The target was the plasmid stabilization system protein ParE from Sphingobacteriaceae. Its binding site was a set of largely hydrophobic strands, bordered by loops and a stretch of helix, and the binder was a nanobody of 119 residues.

ParE sequence: MSLSIFYTPTAKETLTAVYSFIEGKFGRHSADKFLLKAERTIAVVGKQPFLFRASAIDTQIRIALVTKQCSLFYLVRDSSVHLLFFWDNRQEPI

Starting nanobody sequence: QWQLVESGGGLVQAGGSLRLSCTASGFTFSNGVTGWYRQTAGNEREWVAFILNNGSTIYADSVKGRFTISRDNAKNTVYLQMNSLKPEDTAVYYCATHLVRNGLLGTYWGQGTPVTVSS

Predicted complex (target, then binder):
Amino acid sequence: MSLSIFYTPTAKETLTAVYSFIEGKFGRHSADKFLLKAERTIAVVGKQPFLFRASAIDTQIRIALVTKQCSLFYLVRDSSVHLLFFWDNRQEPI
Amino acid sequence: QWQLVESGGGLVQAGGSLRLSCTASGFTFSNGVTGWYRQTAGNEREWVAFILNNGSTIYADSVKGRFTISRDNAKNTVYLQMNSLKPEDTAVYYCATHLVRNGLLGTYWGQGTPVTVSS
Repeated sequence: MSLSIFYTPTAKETLTAVYSFIEGKFGRHSADKFLLKAERTIAVVGKQPFLFRASAIDTQIRIALVTKQCSLFYLVRDSSVHLLFFWDNRQEPI
Repeated sequence: QWQLVESGGGLVQAGGSLRLSCTASGFTFSNGVTGWYRQTAGNEREWVAFILNNGSTIYADSVKGRFTISRDNAKNTVYLQMNSLKPEDTAVYYCATHLVRNGLLGTYWGQGTPVTVSS
């Protein structure tokens, strides 16, 4: 039984931003592969929310590796998972 | 050597304001995701706010509209401006940075700064 998945506005915005970054840098094929991996990772998180170890022992924040370069930060609640944001470590700081 | 140093905590009356600071040495905040967490006795650390390397911000619902996270790259410092403080905001506040080093995601924590909001 999978937990309910809720996107925050920032998760939607950052998923789009990472897709656009990959598309611009590496082309649409690479961006589509990323999106597929993101969708698969979200499904795994919904089915096995504790599969990915928390980044710190005493926090509710968990971090799933979507790719070697991109992580998904999320929260596990009693009956739901809340996606916080996607972060690609190749994006340039502002 | 990598260090995070928090400051700015203390005692404040409800409705008041505080600004917390987190200064990094040995790395730059713009290379990762930096956030504030808080912890009350007997509970897990609760996330409060994150600022991403591209400047995007996200807030926990309990602080949205009252707290603002920001970054000063010249000072390598992240701030948490806390306005309209409530007694339930009483906690030890921790700065943390999440970044990838040698292909591994790591988290680096400060020592924490206590905040007490009196009614």

Nothing was tested at the bench, so all structures and effects on binding were computed predictions. Residues were numbered sequentially along each chain, not by an antibody scheme.

In the starting model, the nanobody's Val33 in CDR1 and Phe50, Leu52 and Ile58 in CDR2 gathered around target Phe85. Framework Trp47 covered target Ile61, Leu75 and Leu84, while CDR3 reached target Ile63, Phe73 and Trp87. Each candidate was made from the best design so far, called the parent sequence, and compared with it.

The first candidate carried N53D/V100I, and its predicted effect was negative. Binder Asn53 had hydrogen-bonded to the backbone of target Gln91 and Ile94 and rested on Pro93, whereas aspartate kept none of this and bonded to target Trp87. Ile100 touched target Trp87 and Asn89 just as valine had. The lost CDR2 contacts seemed the likelier cause, though neither mutation was tried alone.

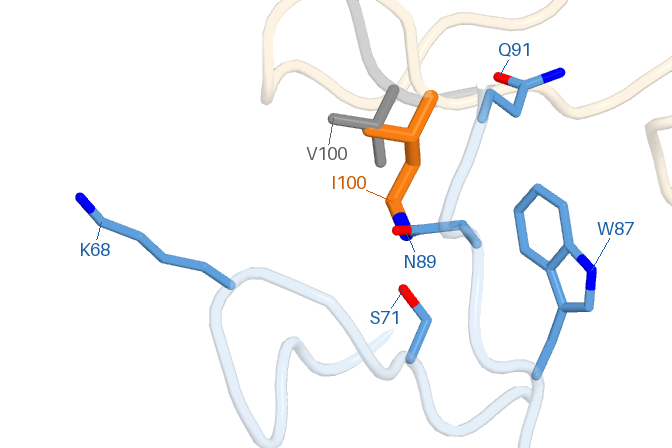
V100I is shown near target Lys68, Trp87 and Asn89, with the old side chain in gray, the new one in orange and target residues in blue. Dashes in these pictures mark polar contacts in a single prediction; a bond that most other predictions lack is treated as absent in the text.

S30Q/N54M/H98M/L105I was predicted to be highly deleterious. The four original residues had lain against target Pro93, Ile94, Phe73 and Ile63, respectively. The candidate could not be placed reliably on ParE, so its new contacts were unknown and no one mutation could be blamed.

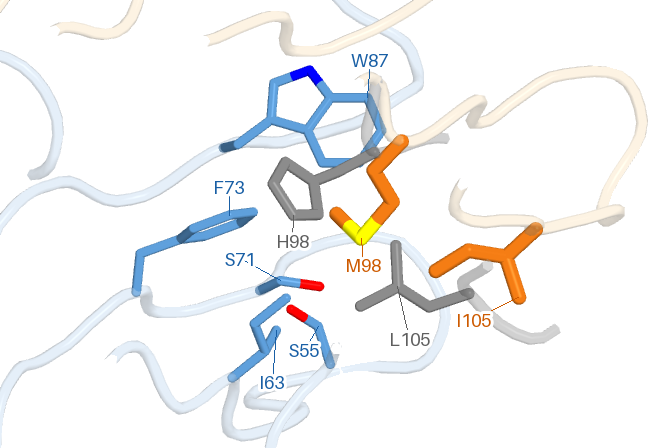
H98M and L105I are overlaid on the parent's pose, near target Ser55, Ile63, Phe73 and Trp87.

For H98L alone, the predicted effect was strongly negative. His98 in CDR3 had sat against target Phe73, and with leucine there was no dependable model of the complex. A flat ring may have suited this aromatic neighbor better than a branched chain did, since hydrophobicity alone was evidently not enough.

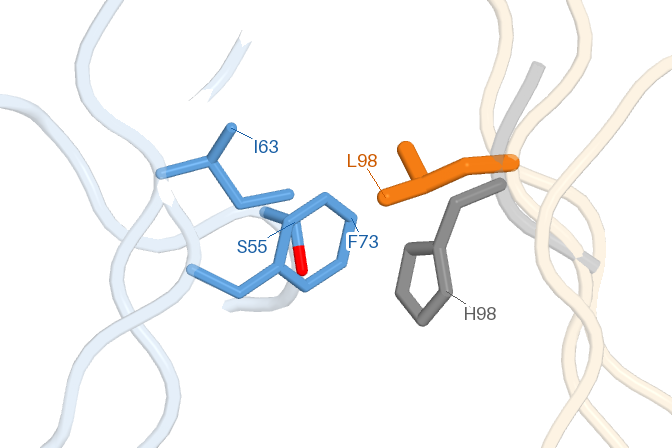
H98L is overlaid on the parent's pose, beside target Ser55, Ile63 and Phe73.

The pair H98Y/T107D was predicted to be beneficial and became part of the parent sequence. Tyr98 kept a ring against target Phe73, extended to Ile63 and hydrogen-bonded to Ser55. Nearby in CDR3, Thr107 had only grazed target Ser55, but Asp107 formed a salt bridge with target Arg53 and a hydrogen bond to the backbone of Ala56. Both side chains found polar partners in the same target loop, so either or both could have accounted for the gain.

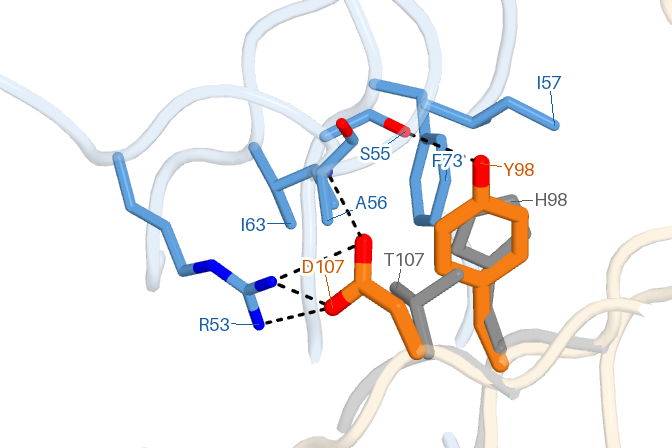
H98Y and T107D are shown with target Arg53, Ser55, Ala56, Ile63 and Phe73.

Next came N53I, which was predicted to be very harmful. In the parent, binder Asn53 had hydrogen-bonded to target Trp87 and to the backbone of Gln91 and Ile94. Isoleucine offered no side-chain donor or acceptor, and no trustworthy binding mode emerged. The small amide probably helped hold CDR2 against the target's C-terminal tail.

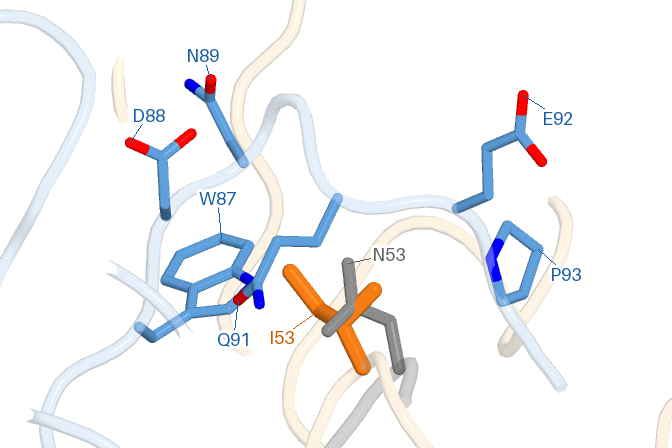
N53I is superimposed on the parent's pose, near target Trp87, Gln91 and Pro93.

The predicted effect of S30I/L105R was strongly negative. Ile30 retained serine's contact with target Pro93. In CDR3, Leu105 had nestled against target Ile63 and Trp87, whereas arginine bonded to the Ile63 backbone and leaned on Leu65. Placing a charge on this hydrophobic patch was a plausible cost, although a contribution from S30I could not be excluded.

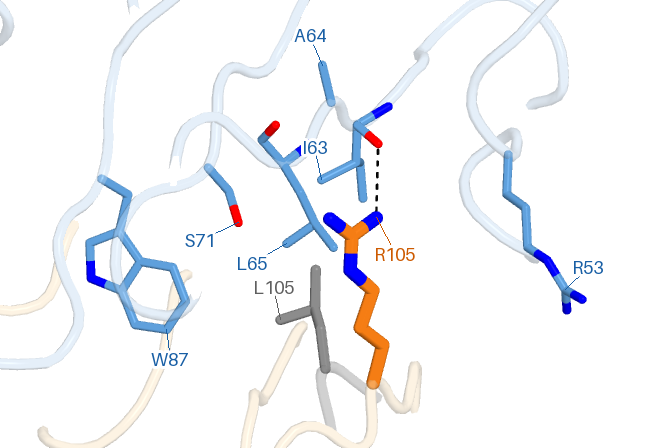
L105R is shown among target Arg53, Ile63, Leu65 and Trp87.

G32V, in CDR1, was predicted to be harmful. Glycine and valine both merely brushed target Trp87, but binder Asn53 lost its contact with target Pro93. The branched residue may have restricted the loop's shape and nudged CDR2 while adding nothing of its own.

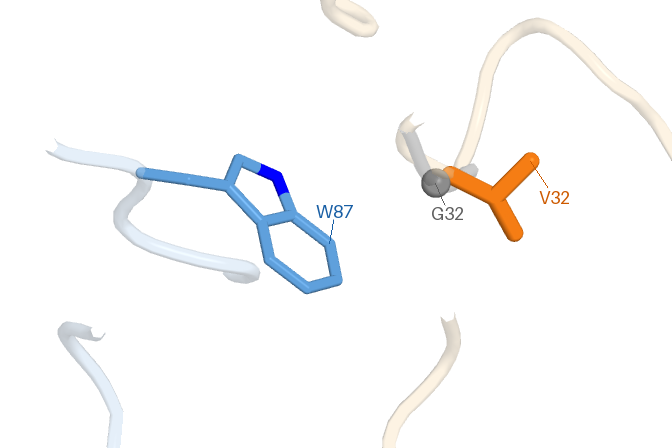
G32V is shown beside target Trp87.

One position along, V33M was predicted to be severely deleterious. Val33 had fitted against target Phe85 and Trp87, and the methionine candidate had no reliable placement. The space beside those two rings probably had room for only a compact side chain.

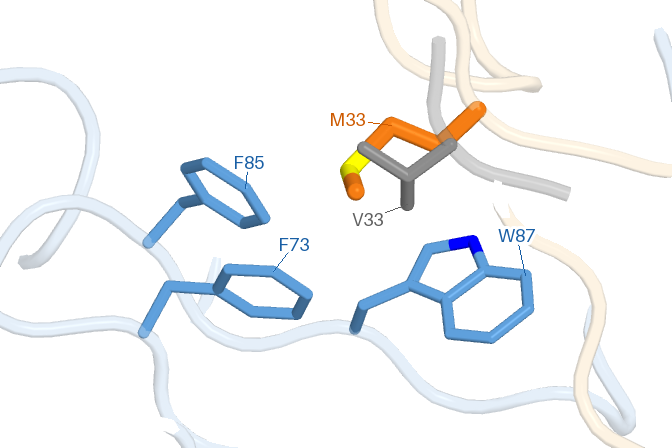
V33M is shown with target Phe73, Phe85 and Trp87.

N53D/N54S/Y98L/D107T had a large negative predicted effect. Binder Asn54 had been peripheral, but the other mutations altered the hydrogen-bonding Asn53, removed the ring on target Phe73 and took away the charge paired with target Arg53. Without a credible model of the complex, their shares could not be separated.

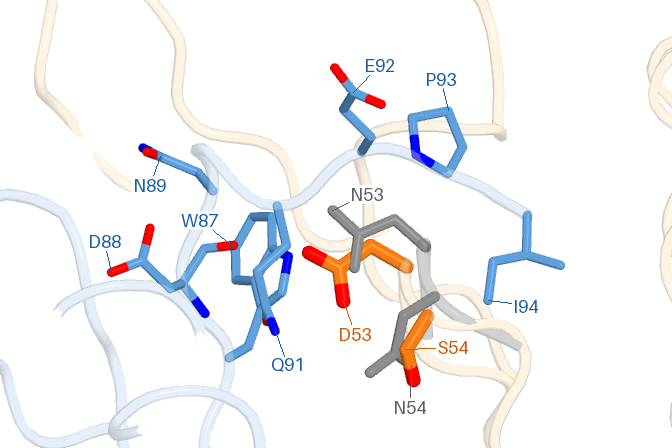
N53D and N54S are overlaid on the parent's pose, near target Trp87, Gln91, Pro93 and Ile94.

S56T/I58V/V100N/G106T was predicted to be helpful, and all four mutations passed into the parent sequence. Val100 had simply rested on target Trp87 and Asn89. Asn100 stayed on Trp87, hydrogen-bonded to the backbone of target Lys68 and used its own backbone to bond to Asn89. Binder Gly103 also gained a main-chain bond with Lys68, suggesting that CDR3 was now better fastened to that target loop.

The other three mutations added little direct contact. Binder Thr56 remained at the fringe, and Thr106 had no lasting partner. Val58 kept isoleucine's contacts with target Thr10 and Phe85 but gave up those with Thr8 and Leu84. The contacts pointed to Asn100, though this candidate alone could not establish the cause.

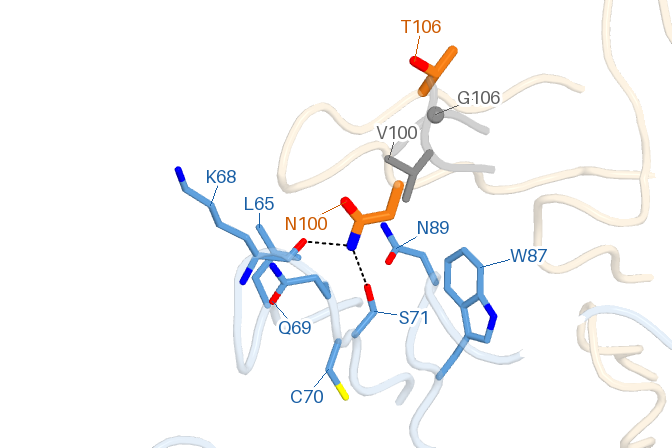
V100N and G106T are shown with target Leu65, Lys68, Trp87 and Asn89.

With L52S/N53S/T56D/L105P, the predicted effect was sharply negative. Binder Leu52 had covered target Phe85 and Trp87, and Leu105 had lain along target Arg53 and Leu65, while Thr56 had contributed little. The serines may have been too short to replace Leu52 and Asn53, and proline may have distorted CDR3, but the modelled complex was too uncertain to tell.

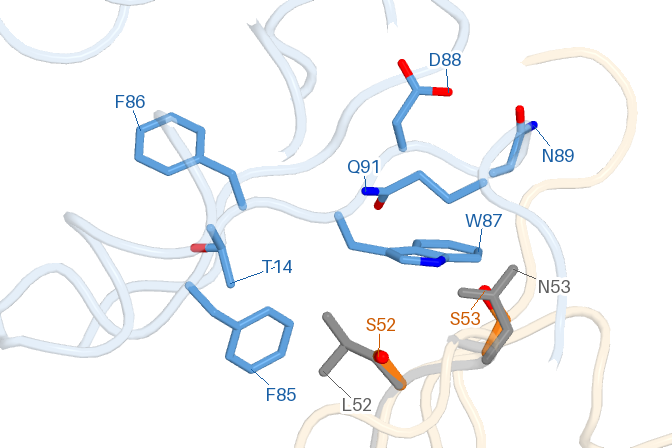
N53S and L52S are superimposed on the parent's pose, near target Phe85, Trp87 and Gln91.

The CDR1 pair S30L/V33W was predicted to be very harmful. Ser30 had touched target Pro93, and Val33 had touched Phe85 and Trp87, but the candidate found no convincing orientation. Although S30L clouded the comparison, the result agreed with V33M in suggesting little room at binder position 33.

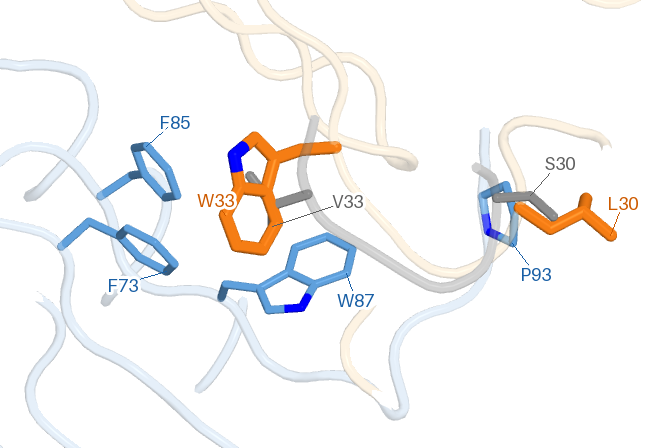
V33W and S30L are shown with target Phe73, Phe85, Trp87 and Pro93.

N100Q was predicted to be deleterious. Glutamine still bonded to the backbone of target Lys68 and touched Trp87 and Asn89, but the hydrogen bond from its own backbone to Asn89 was missing. One extra methylene apparently kept the residue from making both bonds at once.

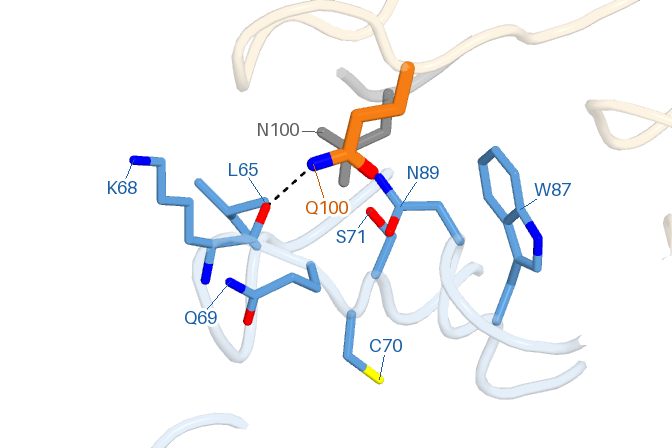
N100Q is shown among target Lys68, Gln69, Trp87 and Asn89.

For N53S/V58I/L105P/D107S, the predicted effect was strongly negative. The nanobody shifted on ParE, leaving its Ser53 and Ile58 without stable partners. Pro105 now met target Ala17, and Ser107 lay on target Trp87, with the salt bridge to Arg53 gone. Replacing anchors in two loops together probably cost the binder its orientation.

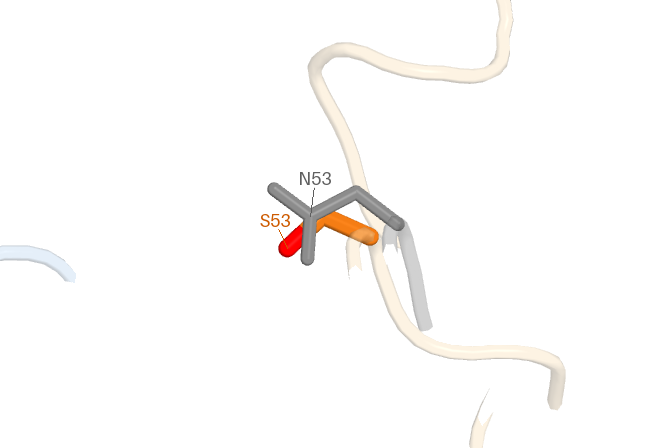
N53S is shown with the parent laid onto the new pose and no target residue near enough to draw.

F29L/N31T/T56S/V58T was predicted to be roughly neutral, and the parent sequence was kept. Binder positions 29, 31 and 56 had little or no contact with ParE before or after. Thr58 lost valine's contact with target Phe85 but gained a hydrogen bond to Thr10, possibly an even trade where polar and nonpolar surfaces met.

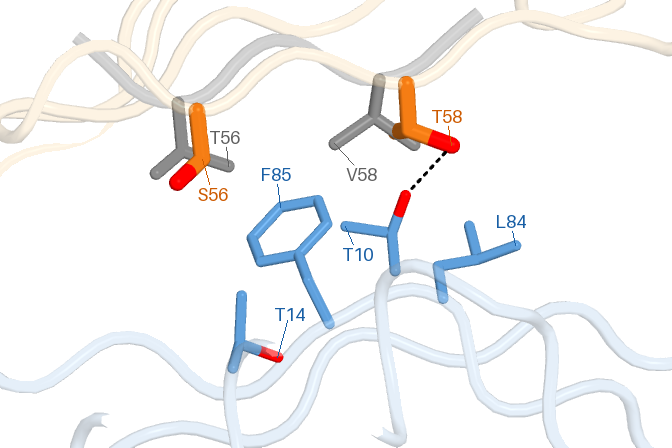
V58T and T56S are shown with target Thr10, Thr14, Leu84 and Phe85.

In CDR2, F50M was predicted to be harmful. Phe50 had pressed against target Phe73 and Phe85, and methionine reached both of these as well as Ile61. However, binder Asp107 lost its salt bridge with target Arg53. Touching more residues did not mean a better fit, perhaps because a rigid ring seated the binder on this aromatic surface more precisely than a flexible chain.

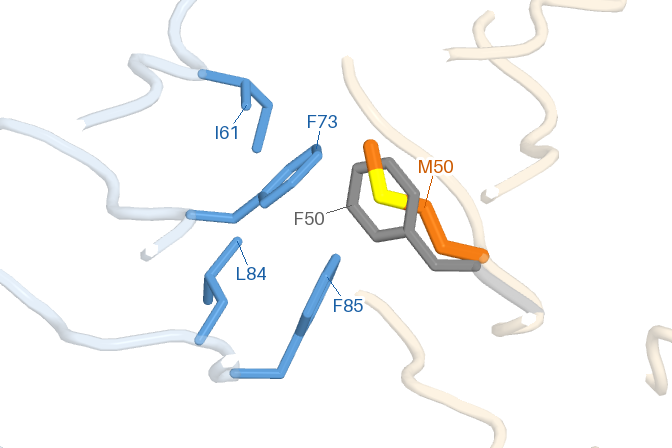
F50M is shown against target Ile61, Phe73, Leu84 and Phe85.

The predicted effect of N31R, in CDR1, was positive, and the mutation joined the parent sequence. Arginine only skimmed target Trp87, as asparagine had, while binder Leu105 regained its contact with that ring. The direct contacts did not explain the gain, which may have been indirect.

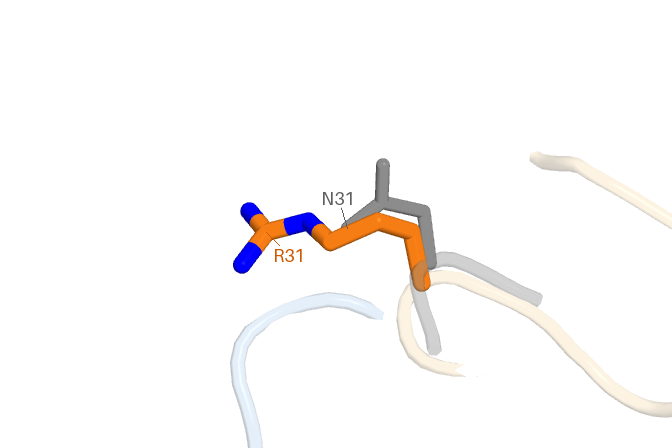
N31R is shown with no target residue close enough to be drawn.

T57I/N100F was predicted to be deleterious. Binder position 57 stayed in marginal contact with target Thr10. Phe100 spread across target Lys68, Gln69, Trp87 and Asn89 but made neither of asparagine's hydrogen bonds, and the added surface seemingly did not compensate. Framework contacts around target Ile57 also rearranged.

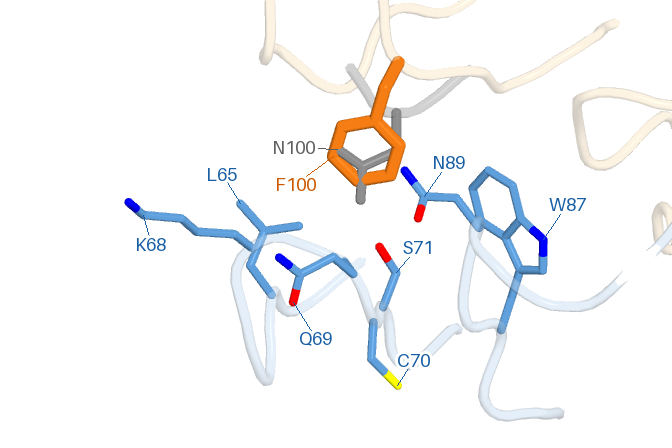
N100F is shown with target Lys68, Gln69, Trp87 and Asn89.

N100V, which restored the starting residue, had a negative predicted effect. Valine still lay against target Trp87 and Asn89, but the hydrogen bonds to Lys68 and Asn89 disappeared, and framework contacts again moved. This reversal isolated binder position 100 and supported the view that asparagine had contributed to the earlier four-mutation gain.

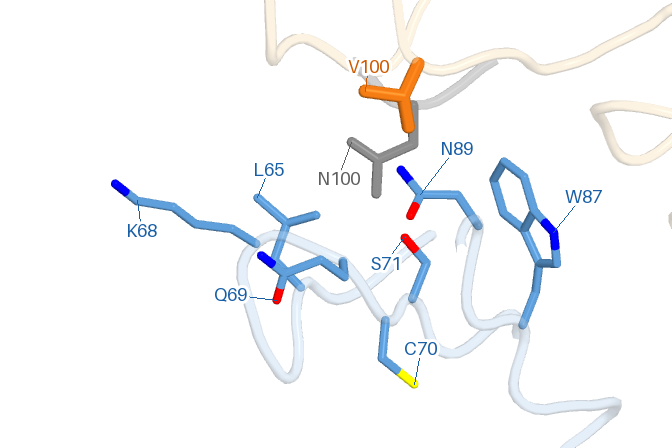
N100V is shown near target Lys68, Trp87 and Asn89.

The best design overall carried N31R/S56T/I58V/H98Y/V100N/G106T/T107D. Relative to the starting nanobody, these mutations together were predicted to be strongly beneficial, and the interface was modelled with confidence.

Final nanobody sequence: QWQLVESGGGLVQAGGSLRLSCTASGFTFSRGVTGWYRQTAGNEREWVAFILNNGTTVYADSVKGRFTISRDNAKNTVYLQMNSLKPEDTAVYYCATYLNRNGLLTDYWGQGTPVTVSS

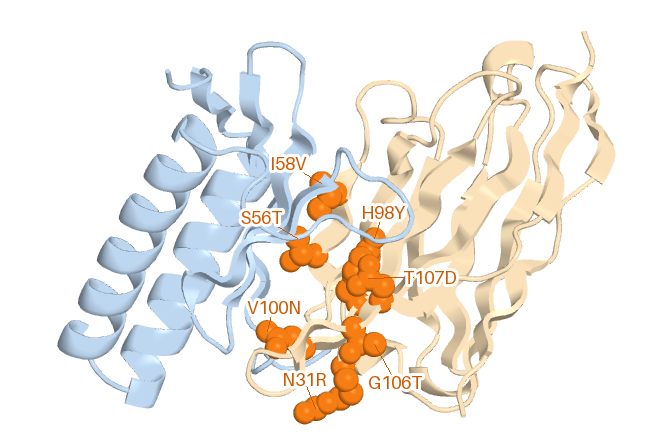
The whole final complex is shown with ParE in pale blue, the nanobody in pale orange and the side chains that differ from the start as orange spheres.

The predictions favored a binder that covered ParE's Phe73, Phe85 and Trp87 with closely fitted side chains: a compact Val33, an aromatic Phe50 and a ring at position 98, with Trp47, Leu52 and Leu105 completing the hydrophobic surface. Around this core they favored short polar residues able to reach the target's loops. Binder Asn53 bonded to target Trp87 and Gln91, Asn100 linked target Lys68 and Asn89, and Tyr98 and Asp107, introduced together, engaged target Ser55, Arg53 and Ala56. Arginine was preferred at binder position 31 for unclear reasons, while small substitutions at binder positions 56 and 58 appeared to be tolerated.

The predictions argued against larger residues at binder positions 32 and 33, non-aromatic chains at 50 and 98, and replacing Asn53 or Asn100, even with a longer amide in the latter case. Every candidate that replaced Leu105 or Asp107 also fared much worse, though always in the company of other mutations.